The target was a coenzyme Q-binding protein COQ10 START domain-containing protein from Chloroflexota, possibly a single domain of it.

Target sequence: MIAVSGSTHMTFHLPVSVADAFAFYSDMQRLIPYLPHIRLVKTHADNHLRVCYFAKELTAYDINIYCDILVETDPLEYAIRVMPHQVRPFIKPKAGIQAASTYGRYTSESLFFPDGNGTRLEYSLELSAELPEPWALKLIPDPVLNSIASHITNARIDEIAHQFIQQSAAAIPAWAANGKVLA

Starting binder, a 64-residue minibinder: MSDKQKKLEKIEKKIEKEIKRLEKKLKKAKDDEIAKALKIVIKILKGALDILEEMSEEEEKKDQ

Structure prediction before any mutation:
């Protein structure tokens, strides 16, 4: 098994009030399309979703990591937290010649603070999983495989965090002008 | 050269040898499915070499 892990923390300025920024980011299901490398698989209930982290790595190897997430909002602290919450049916780890799949833990935190006339967003994102070893990589010692996996995953997690906020924040002006409804 | 870098270079050379072995098998392959599988494995191993090289460069920068 390969230990897949990646994490990042980023700070952003949003040109809206804390209350509006919090309200915009509270509807996580509508914001899933802004997350690169993430797709919605199933809605279990409001704010309880199965998503899949997907990537093609090492030029030719498809990775799929399924994560059950529960989205919690805290309007007193202006915080939005995405936490692991596994449900049935469980995903069995599989590795083939061209692809692997497993279950993983996807965690994020969005904290919203006043920043002049706008909002400072403190955004954290983390992914972890145990991935079955691809046959092609058997000649590589496990500690090196884990380092390769972390190197790749950190790059993808940085990409997800950066693109998610940049792209979703660009939708805030239209959202605010349209009665605070995502298009 | 550190012990970590020596380990990484040894692994890189092992991967390079395996790529050469598989490329020879690919030239001789007459079955389309075997050739397809060999191409995939070769690509994956070359991708792993690329990542190992990136990691080695980052370690050199940290040691400076």
């Amino acid at each position: 098994m390969i230990a897949v892990s990646g994490s990042t923390h980023m700070t952003f300025h949003l040109p809206v009030s804390v209350a509006d920024a919090f309200a915009f980011y509270s509807d996580m299901q509508r914001l899933i399309p802004y997350l690169p490398h993430i797709r919605l698989v199933k809605t279990h209930a409001d704010n309880h979703l199965r998503v899949c982290y997907f990537a093609k790595e090492l030029t030719a190897y498809d990775i799929n990591i399924y994560c059950d997430i529960l989205v919690e909002t805290d309007p007193l602290e202006y915080a939005i937290r995405v936490m692991p919450h596994q449900v049935r049916p469980f995903i069995k780890p599989k590795a083939g010649i061209q692809a692997a799949s497993t279950y993983g833990r996807y965690t994020s935190e969005s904290l919203f603070f006043p920043d002049g006339n706008g909002t400072r967003l403190e955004y954290s994102l983390e992914l972890s999983a145990e991935l079955p070893e691809p046959w092609a990589l058997k000649l590589i010692p496990d500690p090196v495989l884990n380092s390769i996996a972390s190197h790749i995953t950190n790059a993808r997690i940085d990409e997800i965090a950066h693109q998610f906020i940049q792209q979703s924040a660009a939708a805030i002006p239209a959202w605010a002008a349209n009665g605070k409804v995502l298009a | 050269m550190s012990d970590k870098q020596k380990k990484l270079e040894k692994i890189e050379k092992k991967i390079e040898k395996e790529i050469k072995r598989l490329e020879k098998k690919l030239k001789k392959a007459k079955d389309d499915e075997i050739a397809k599988a060999l191409k995939i494995v070769i690509k994956i191993l070359k991708g792993a070499l690329d990542i190992l090289e990136e990691m080695s460069e980052e370690e050199e920068k940290k040691d400076q």

The site was mostly hydrophobic. Target helices supplied W135, A136, L137, V144, S147, I148, H151 and I152, strands supplied A60 and Y61, and loops supplied L58, T59, I97, Q98, L139, I140 and P141. The binder's first helix lay against target residues from L139 to V144, while its second ran from I97 and Q98, past L58 and Y61, to I148 and H151.

All structures and binding effects described here came from a prediction model rather than from experiments. Each design made one or more swaps in the binder and was compared with the parent sequence, the best one up to that point.

## Design 1: E18L, A37G, G47M, E54S

With E18L, A37G, G47M and E54S, predicted binding deteriorated sharply relative to the parent sequence. In the parent, E18 lay against target L139 and E54 hydrogen-bonded to H151, while A37 grazed I97 and G47 grazed L58 and T59. The variant could not be placed reliably on the target. Methionine may have lacked room where glycine had been, but any of the swaps could have contributed.

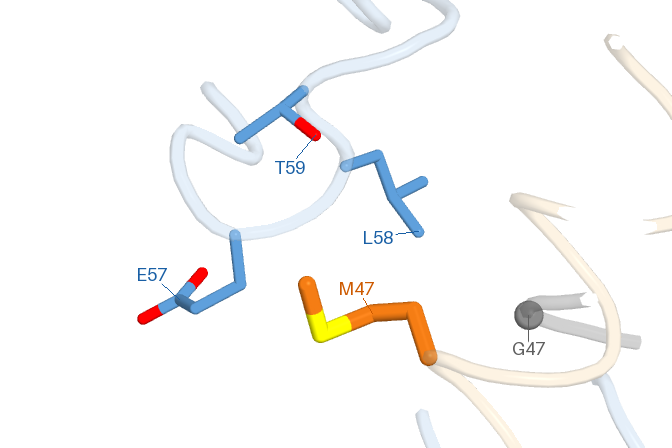
G47M near target E57, L58 and T59, with the old side chain gray, the new one orange and target residues blue. Each close-up shows one of several predicted models, with close polar atoms joined by dashes; some don't hold up in repeat predictions, and the text doesn't count them.

## Design 2: I44G, L52Y

The effect of I44G and L52Y on predicted binding was strongly negative. Binder I44 had nestled among target L58, Y61, A136 and L137, and L52 had rested on I148. No dependable binding arrangement emerged. Glycine probably emptied a central hydrophobic contact and weakened the helix, though the larger tyrosine may also have interfered.

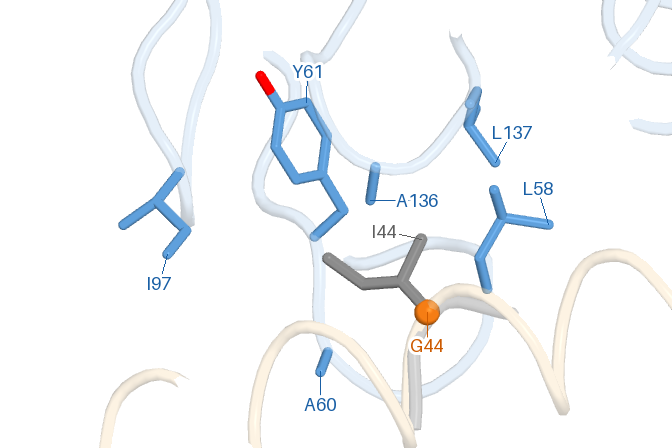
I44G, laid onto the parent's pose, with target L58, A60, Y61, I97, A136 and L137.

## Design 3: I44T, E58D

The I44T and E58D swaps severely compromised predicted affinity. Again the binder's position was left uncertain. Binder E58 had only brushed target H151, so the change at 44 was the likelier cause. Threonine branches like isoleucine, but it is shorter and carries a hydroxyl, a poor match for largely nonpolar surroundings.

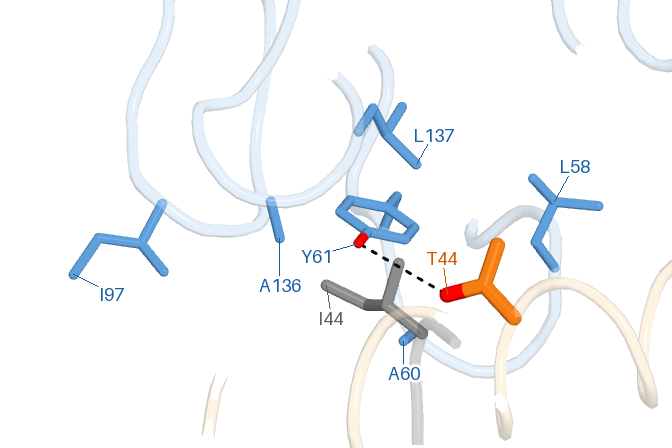
I44T with target L58, A60, Y61, I97, A136 and L137.

## Design 4: K43M, A48V, I51R, E54H

Modelled binding fell steeply with K43M, A48V, I51R and E54H, and no reliable complex was obtained. In the parent, K43 leaned on target A60, A48 lightly met L58, L137 and I140, and E54 bonded to H151. Binder I51 fitted against I148, H151 and I152. Putting a charge into that hydrophobic contact was a plausible fault, as was crowding at 48, but neither was tested alone.

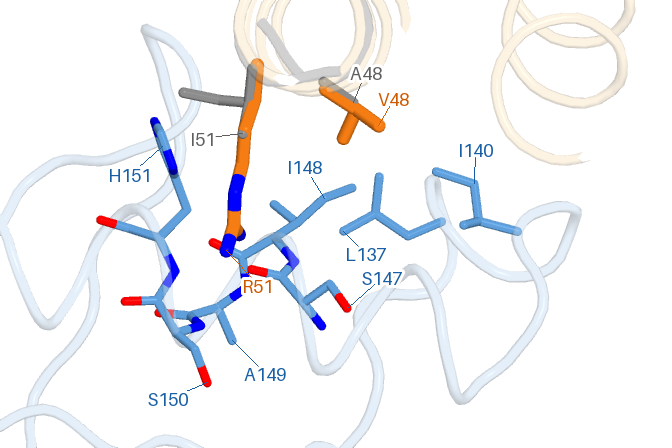
I51R and A48V, laid onto the parent's pose, with target L137, I140 and S147 through H151.

## Design 5: I11R, L52M

I11R with L52M had a large negative effect on computed binding. Binder I11 had covered target P141 and V144, whereas arginine kept only V144. Methionine at 52 retained I148 and also reached V144. Arginine's charge may have suited this nonpolar patch badly, or flexible methionine may have packed less firmly than leucine.

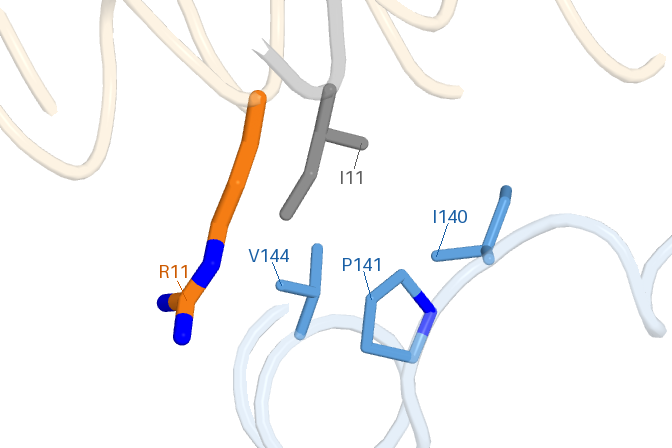
I11R beside target I140, P141 and V144.

## Design 6: I15F, A37I

The I15F and A37I swaps greatly reduced predicted affinity. Phenylalanine at 15 kept the contact with target I140 and added L139, while isoleucine at 37 skimmed I97 just as alanine had. These contacts did not explain the loss, a reminder that touching more of the target need not mean fitting it better.

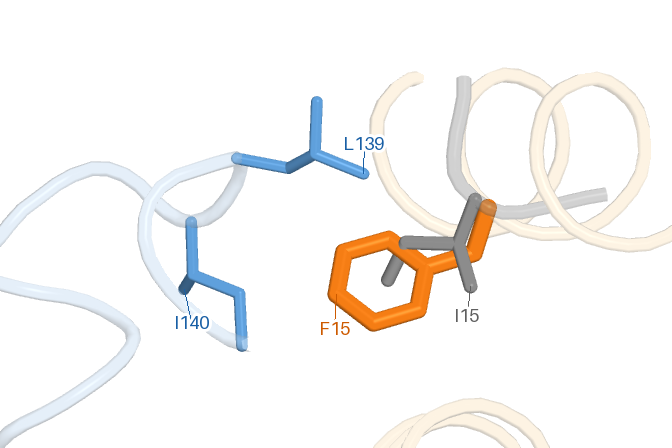
I15F beside target L139 and I140.

## Design 7: K36H, A37K

With K36H and A37K, predicted binding improved, and this design became the parent sequence. Binder K36 had made no lasting target contact, but histidine lightly touched Q98. Lysine at 37 settled against target I97, which alanine had scarcely reached. Lysine's hydrocarbon stem can cover a nonpolar residue while its charged tip stays in water, which may have suited this loop. The credit belonged to the pair.

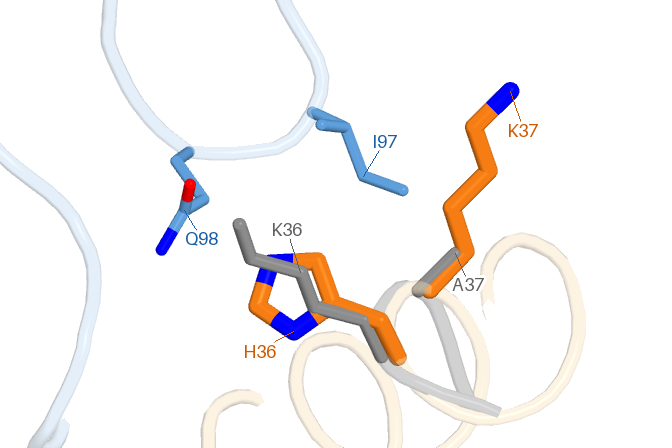
A37K and K36H beside target I97 and Q98.

## Design 8: I40L, V41L, L52Q, E54R

The effect of I40L, V41L, L52Q and E54R on modelled binding was heavily negative. Leucine at 40 preserved contact with target I97 and Q98, but leucine at 41 kept only A136, giving up I97 and W135. Glutamine at 52 merely grazed V144 and I148, and arginine at 54 lost the hydrogen bond to H151. Binder I44 also left A136. The damage probably accumulated along the second helix.

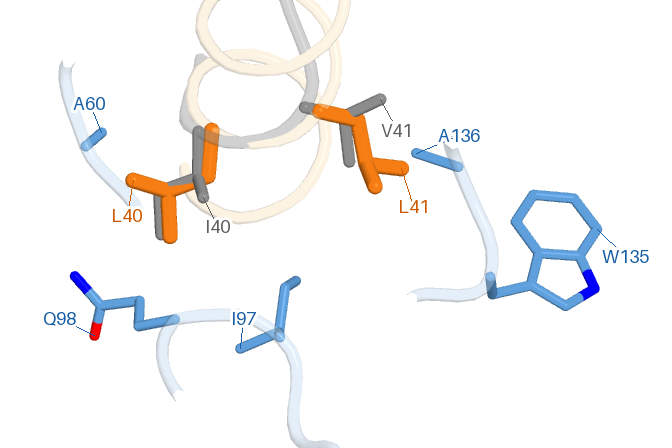
I40L and V41L with target A60, I97, Q98, W135 and A136.

## Design 9: L45W

The L45W swap alone badly compromised predicted affinity. Leucine had sat just within reach of target A136, L137 and L139. Tryptophan hydrogen-bonded to the A136 backbone and pressed against L139 and I140, and binder L52 gained V144. However, binder I11, I15 and E18 lost their contacts with P141, I140 and L139, respectively. The large ring apparently won its place by displacing the first helix.

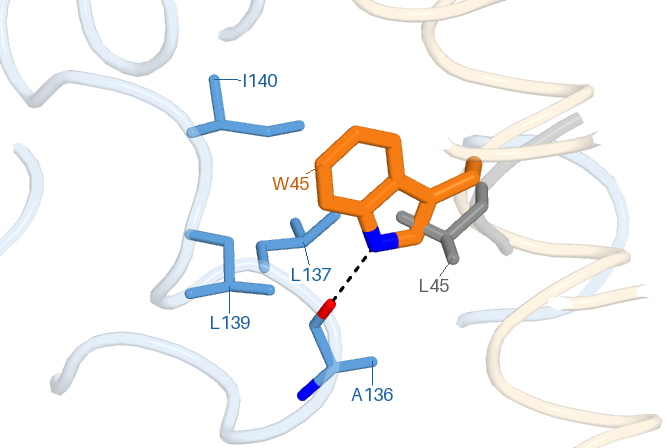
L45W with target A136, L137, L139 and I140.

## Design 10: V41G

Predicted binding improved with V41G, which was carried into the parent sequence. Valine had contacted target I97, W135 and A136, whereas glycine only brushed the last two. Binder K37 now reached W135 and L45 settled on A136, although I44 lost A136. Glycine usually costs a helix some stability, but here removing a side chain seemed to let its neighbours fit more closely.

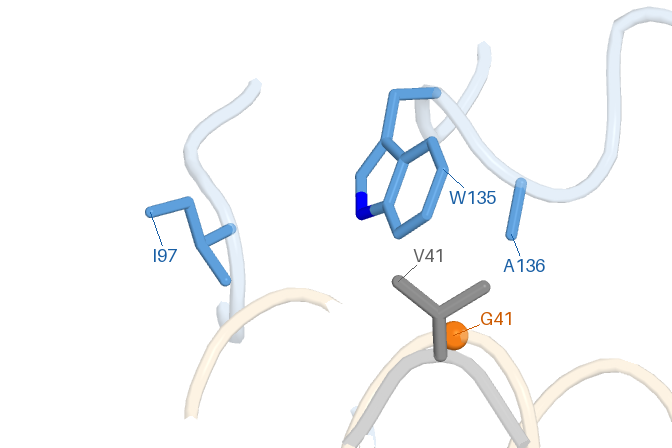
V41G with target I97, W135 and A136.

## Design 11: K14H, H36R, G41I, L52W

Together, K14H, H36R, G41I and L52W had a strongly negative effect on computed binding. Histidine at 14 kept lysine's hydrogen bond to the target L139 backbone but not its packing, and arginine at 36 grazed only Q98. Isoleucine at 41 met I97 and A136, and tryptophan at 52 added V144 to I148.

Binder I44 regained A136 and L45 shifted from A136 to I140, while E18 lost L139 and K37 lost W135. The added bulk may have unsettled the fit.

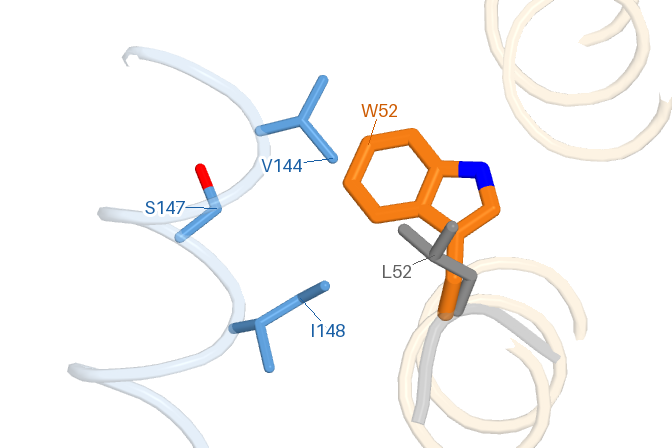
L52W with target V144, S147 and I148.

## Design 12: L45W, M55N

The L45W and M55N swaps cut predicted affinity drastically, leaving no trustworthy placement of the binder. In the parent, L45 rested on target A136, and M55 spanned S147, I148 and H151. Tryptophan at 45 had already fared poorly alone, and short, polar asparagine probably removed useful hydrophobic cover as well.

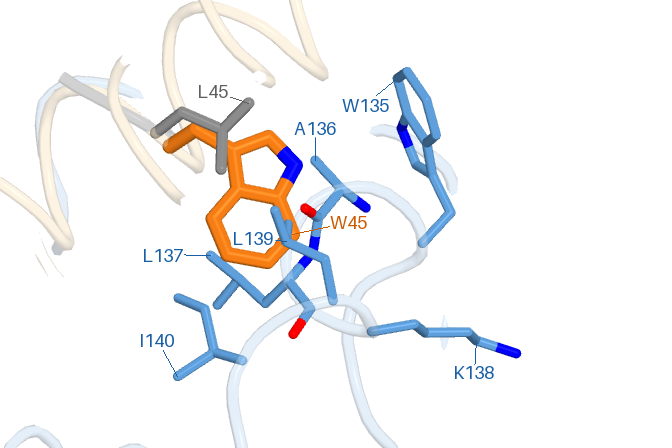
L45W, laid onto the parent's pose, with target W135 through I140.

## Design 13: L22W, I51L

With L22W and I51L, modelled binding deteriorated. Tryptophan at 22 kept target W135 and added A136, and leucine at 51 kept I148, H151 and I152. Binder I44, A48 and L52 gained A136, L58 and V144, respectively, but L45 lost A136 and E54 lost its hydrogen bond to H151. Those losses may have outweighed the new packing.

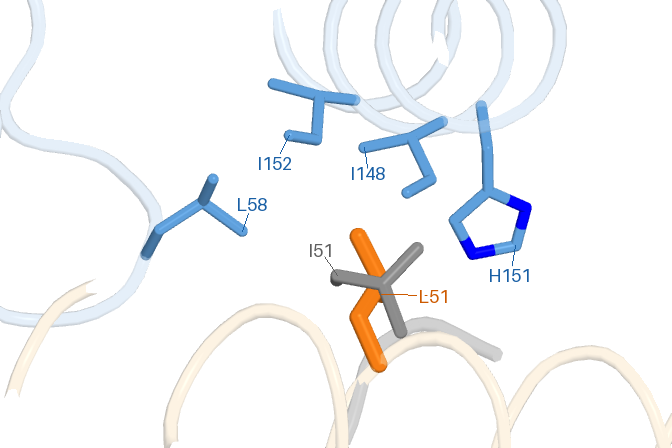
I51L with target L58, I148, H151 and I152.

## Design 14: G41I

The effect of G41I by itself on predicted binding was negative. Isoleucine touched target I97, W135 and A136, as the original valine had, while binder K37 lost W135 and L45 lost A136. The contacts gained in design 10 were thus undone, supporting the inference that a side chain here obstructed its neighbours.

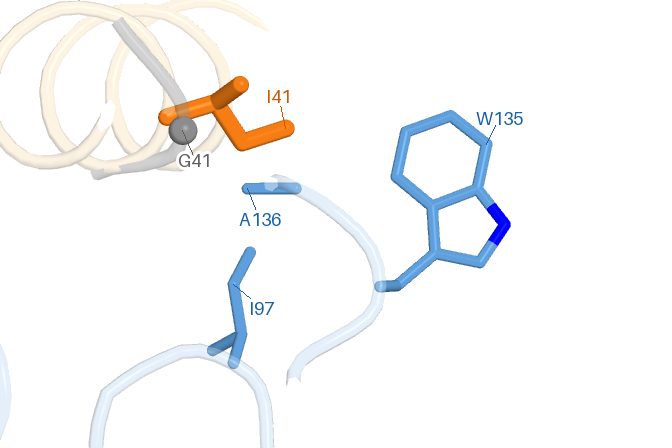
G41I with target I97, W135 and A136.

## Design 15: K7L, I11T, I15V, M55L

The K7L, I11T, I15V and M55L swaps boosted predicted affinity, and all entered the parent sequence. Leucine at 7 reached target V144, where lysine had made no stable contact. Threonine at 11 kept V144 and exchanged P141 for I140. Valine at 15 retained I140, leucine at 55 retained S147, I148 and H151, and binder I44 recovered A136.

Smaller residues at 11 and 15 may have seated the first helix better while L7 extended its hydrophobic face, though no swap was isolated. Since P141 was lost here too, that loss alone was unlikely to explain design 5.

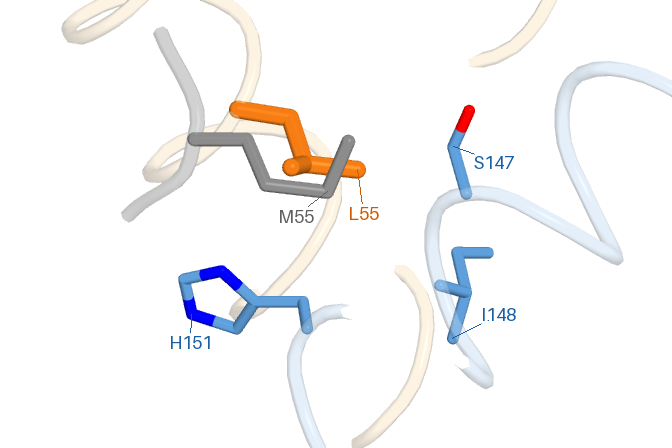
M55L with target S147, I148 and H151.

## Design 16: I40K, G41W, E54Y, L55S

Computed binding dropped far below the parent's with I40K, G41W, E54Y and L55S. Lysine at 40 hydrogen-bonded to target Q98 but left I97. Tryptophan at 41 lay against W135 and A136, while binder K37 lost W135 and both I44 and L45 lost A136. Tyrosine at 54 replaced the H151 hydrogen bond with packing, and serine at 55 made no lasting contact. Binder T11 gained P141, evidently too little to offset the apparent crowding at 41 and lost cover at 55.

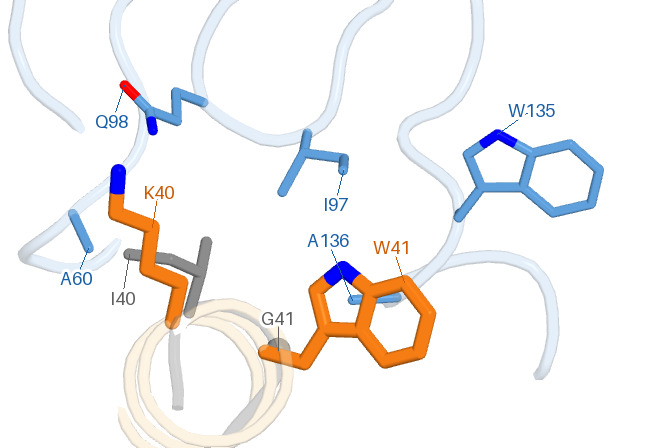
I40K and G41W with target A60, I97, Q98, W135 and A136.

## Design 17: I44V, E58R

I44V with E58R had a negative effect on predicted binding. Valine, one carbon shorter than isoleucine, held target L58, Y61 and L137 but lost A136. Binder residue 58, formerly just touching H151, formed a salt bridge with target E159 as arginine. The binder also sat differently on the target, so the decline could not be assigned to either swap.

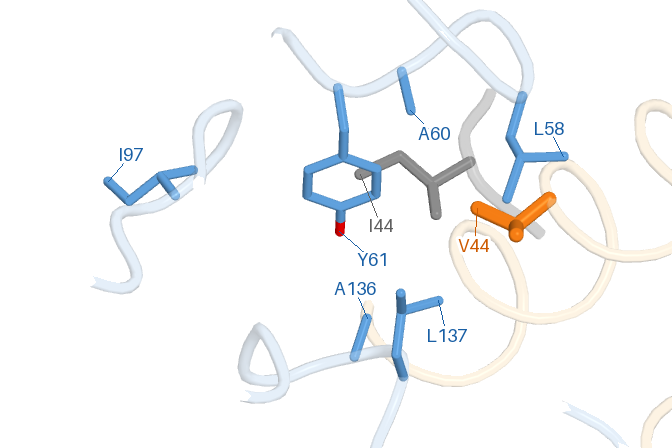
I44V with target L58, A60, Y61, I97, A136 and L137.

## What the target favored

Design 15 was the best overall, carrying K7L, I11T, I15V, K36H, A37K, V41G and M55L. It was predicted to bind far better than the starting binder, with a confidently modelled interface.

Final sequence: MSDKQKLLEKTEKKVEKEIKRLEKKLKKAKDDEIAHKLKIGIKILKGALDILEELSEEEEKKDQ

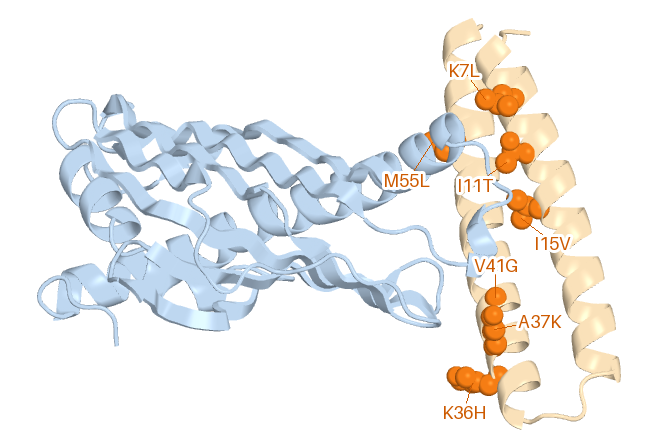
The final complex, with the target pale blue, the binder pale orange and side chains that differ from the start as orange spheres.

The predictions favored medium-sized aliphatic side chains along the binder's second helix: I44 against target L58, Y61, A136 and L137, L45 against A136, and I51, L52 and L55 around I148. Near the target's I97, they favored binder I40 and a long K37, with glycine at 41 apparently leaving room for K37 to reach W135.

On the first helix, the preferred combination was binder L7 and L8 on target V144, with compact T11 and V15 at I140. Polar residues completed the interface. Binder K14, H36 and E54 hydrogen-bonded to the target's L139 backbone, Q98 and H151, respectively, while E18 lay on L139 and K43 on A60.

The clearest things to avoid, each tested alone, were tryptophan at binder position 45 and a branched side chain at 41. Combined swaps also argued, less directly, against shrinking 44, placing arginine at 11 or 51, using aromatic or polar residues at 52, putting small polar residues at 55, and giving up the hydrogen bond from 54. Overall, the predictions favored a close fit of both helices over extra contacts from any one large side chain.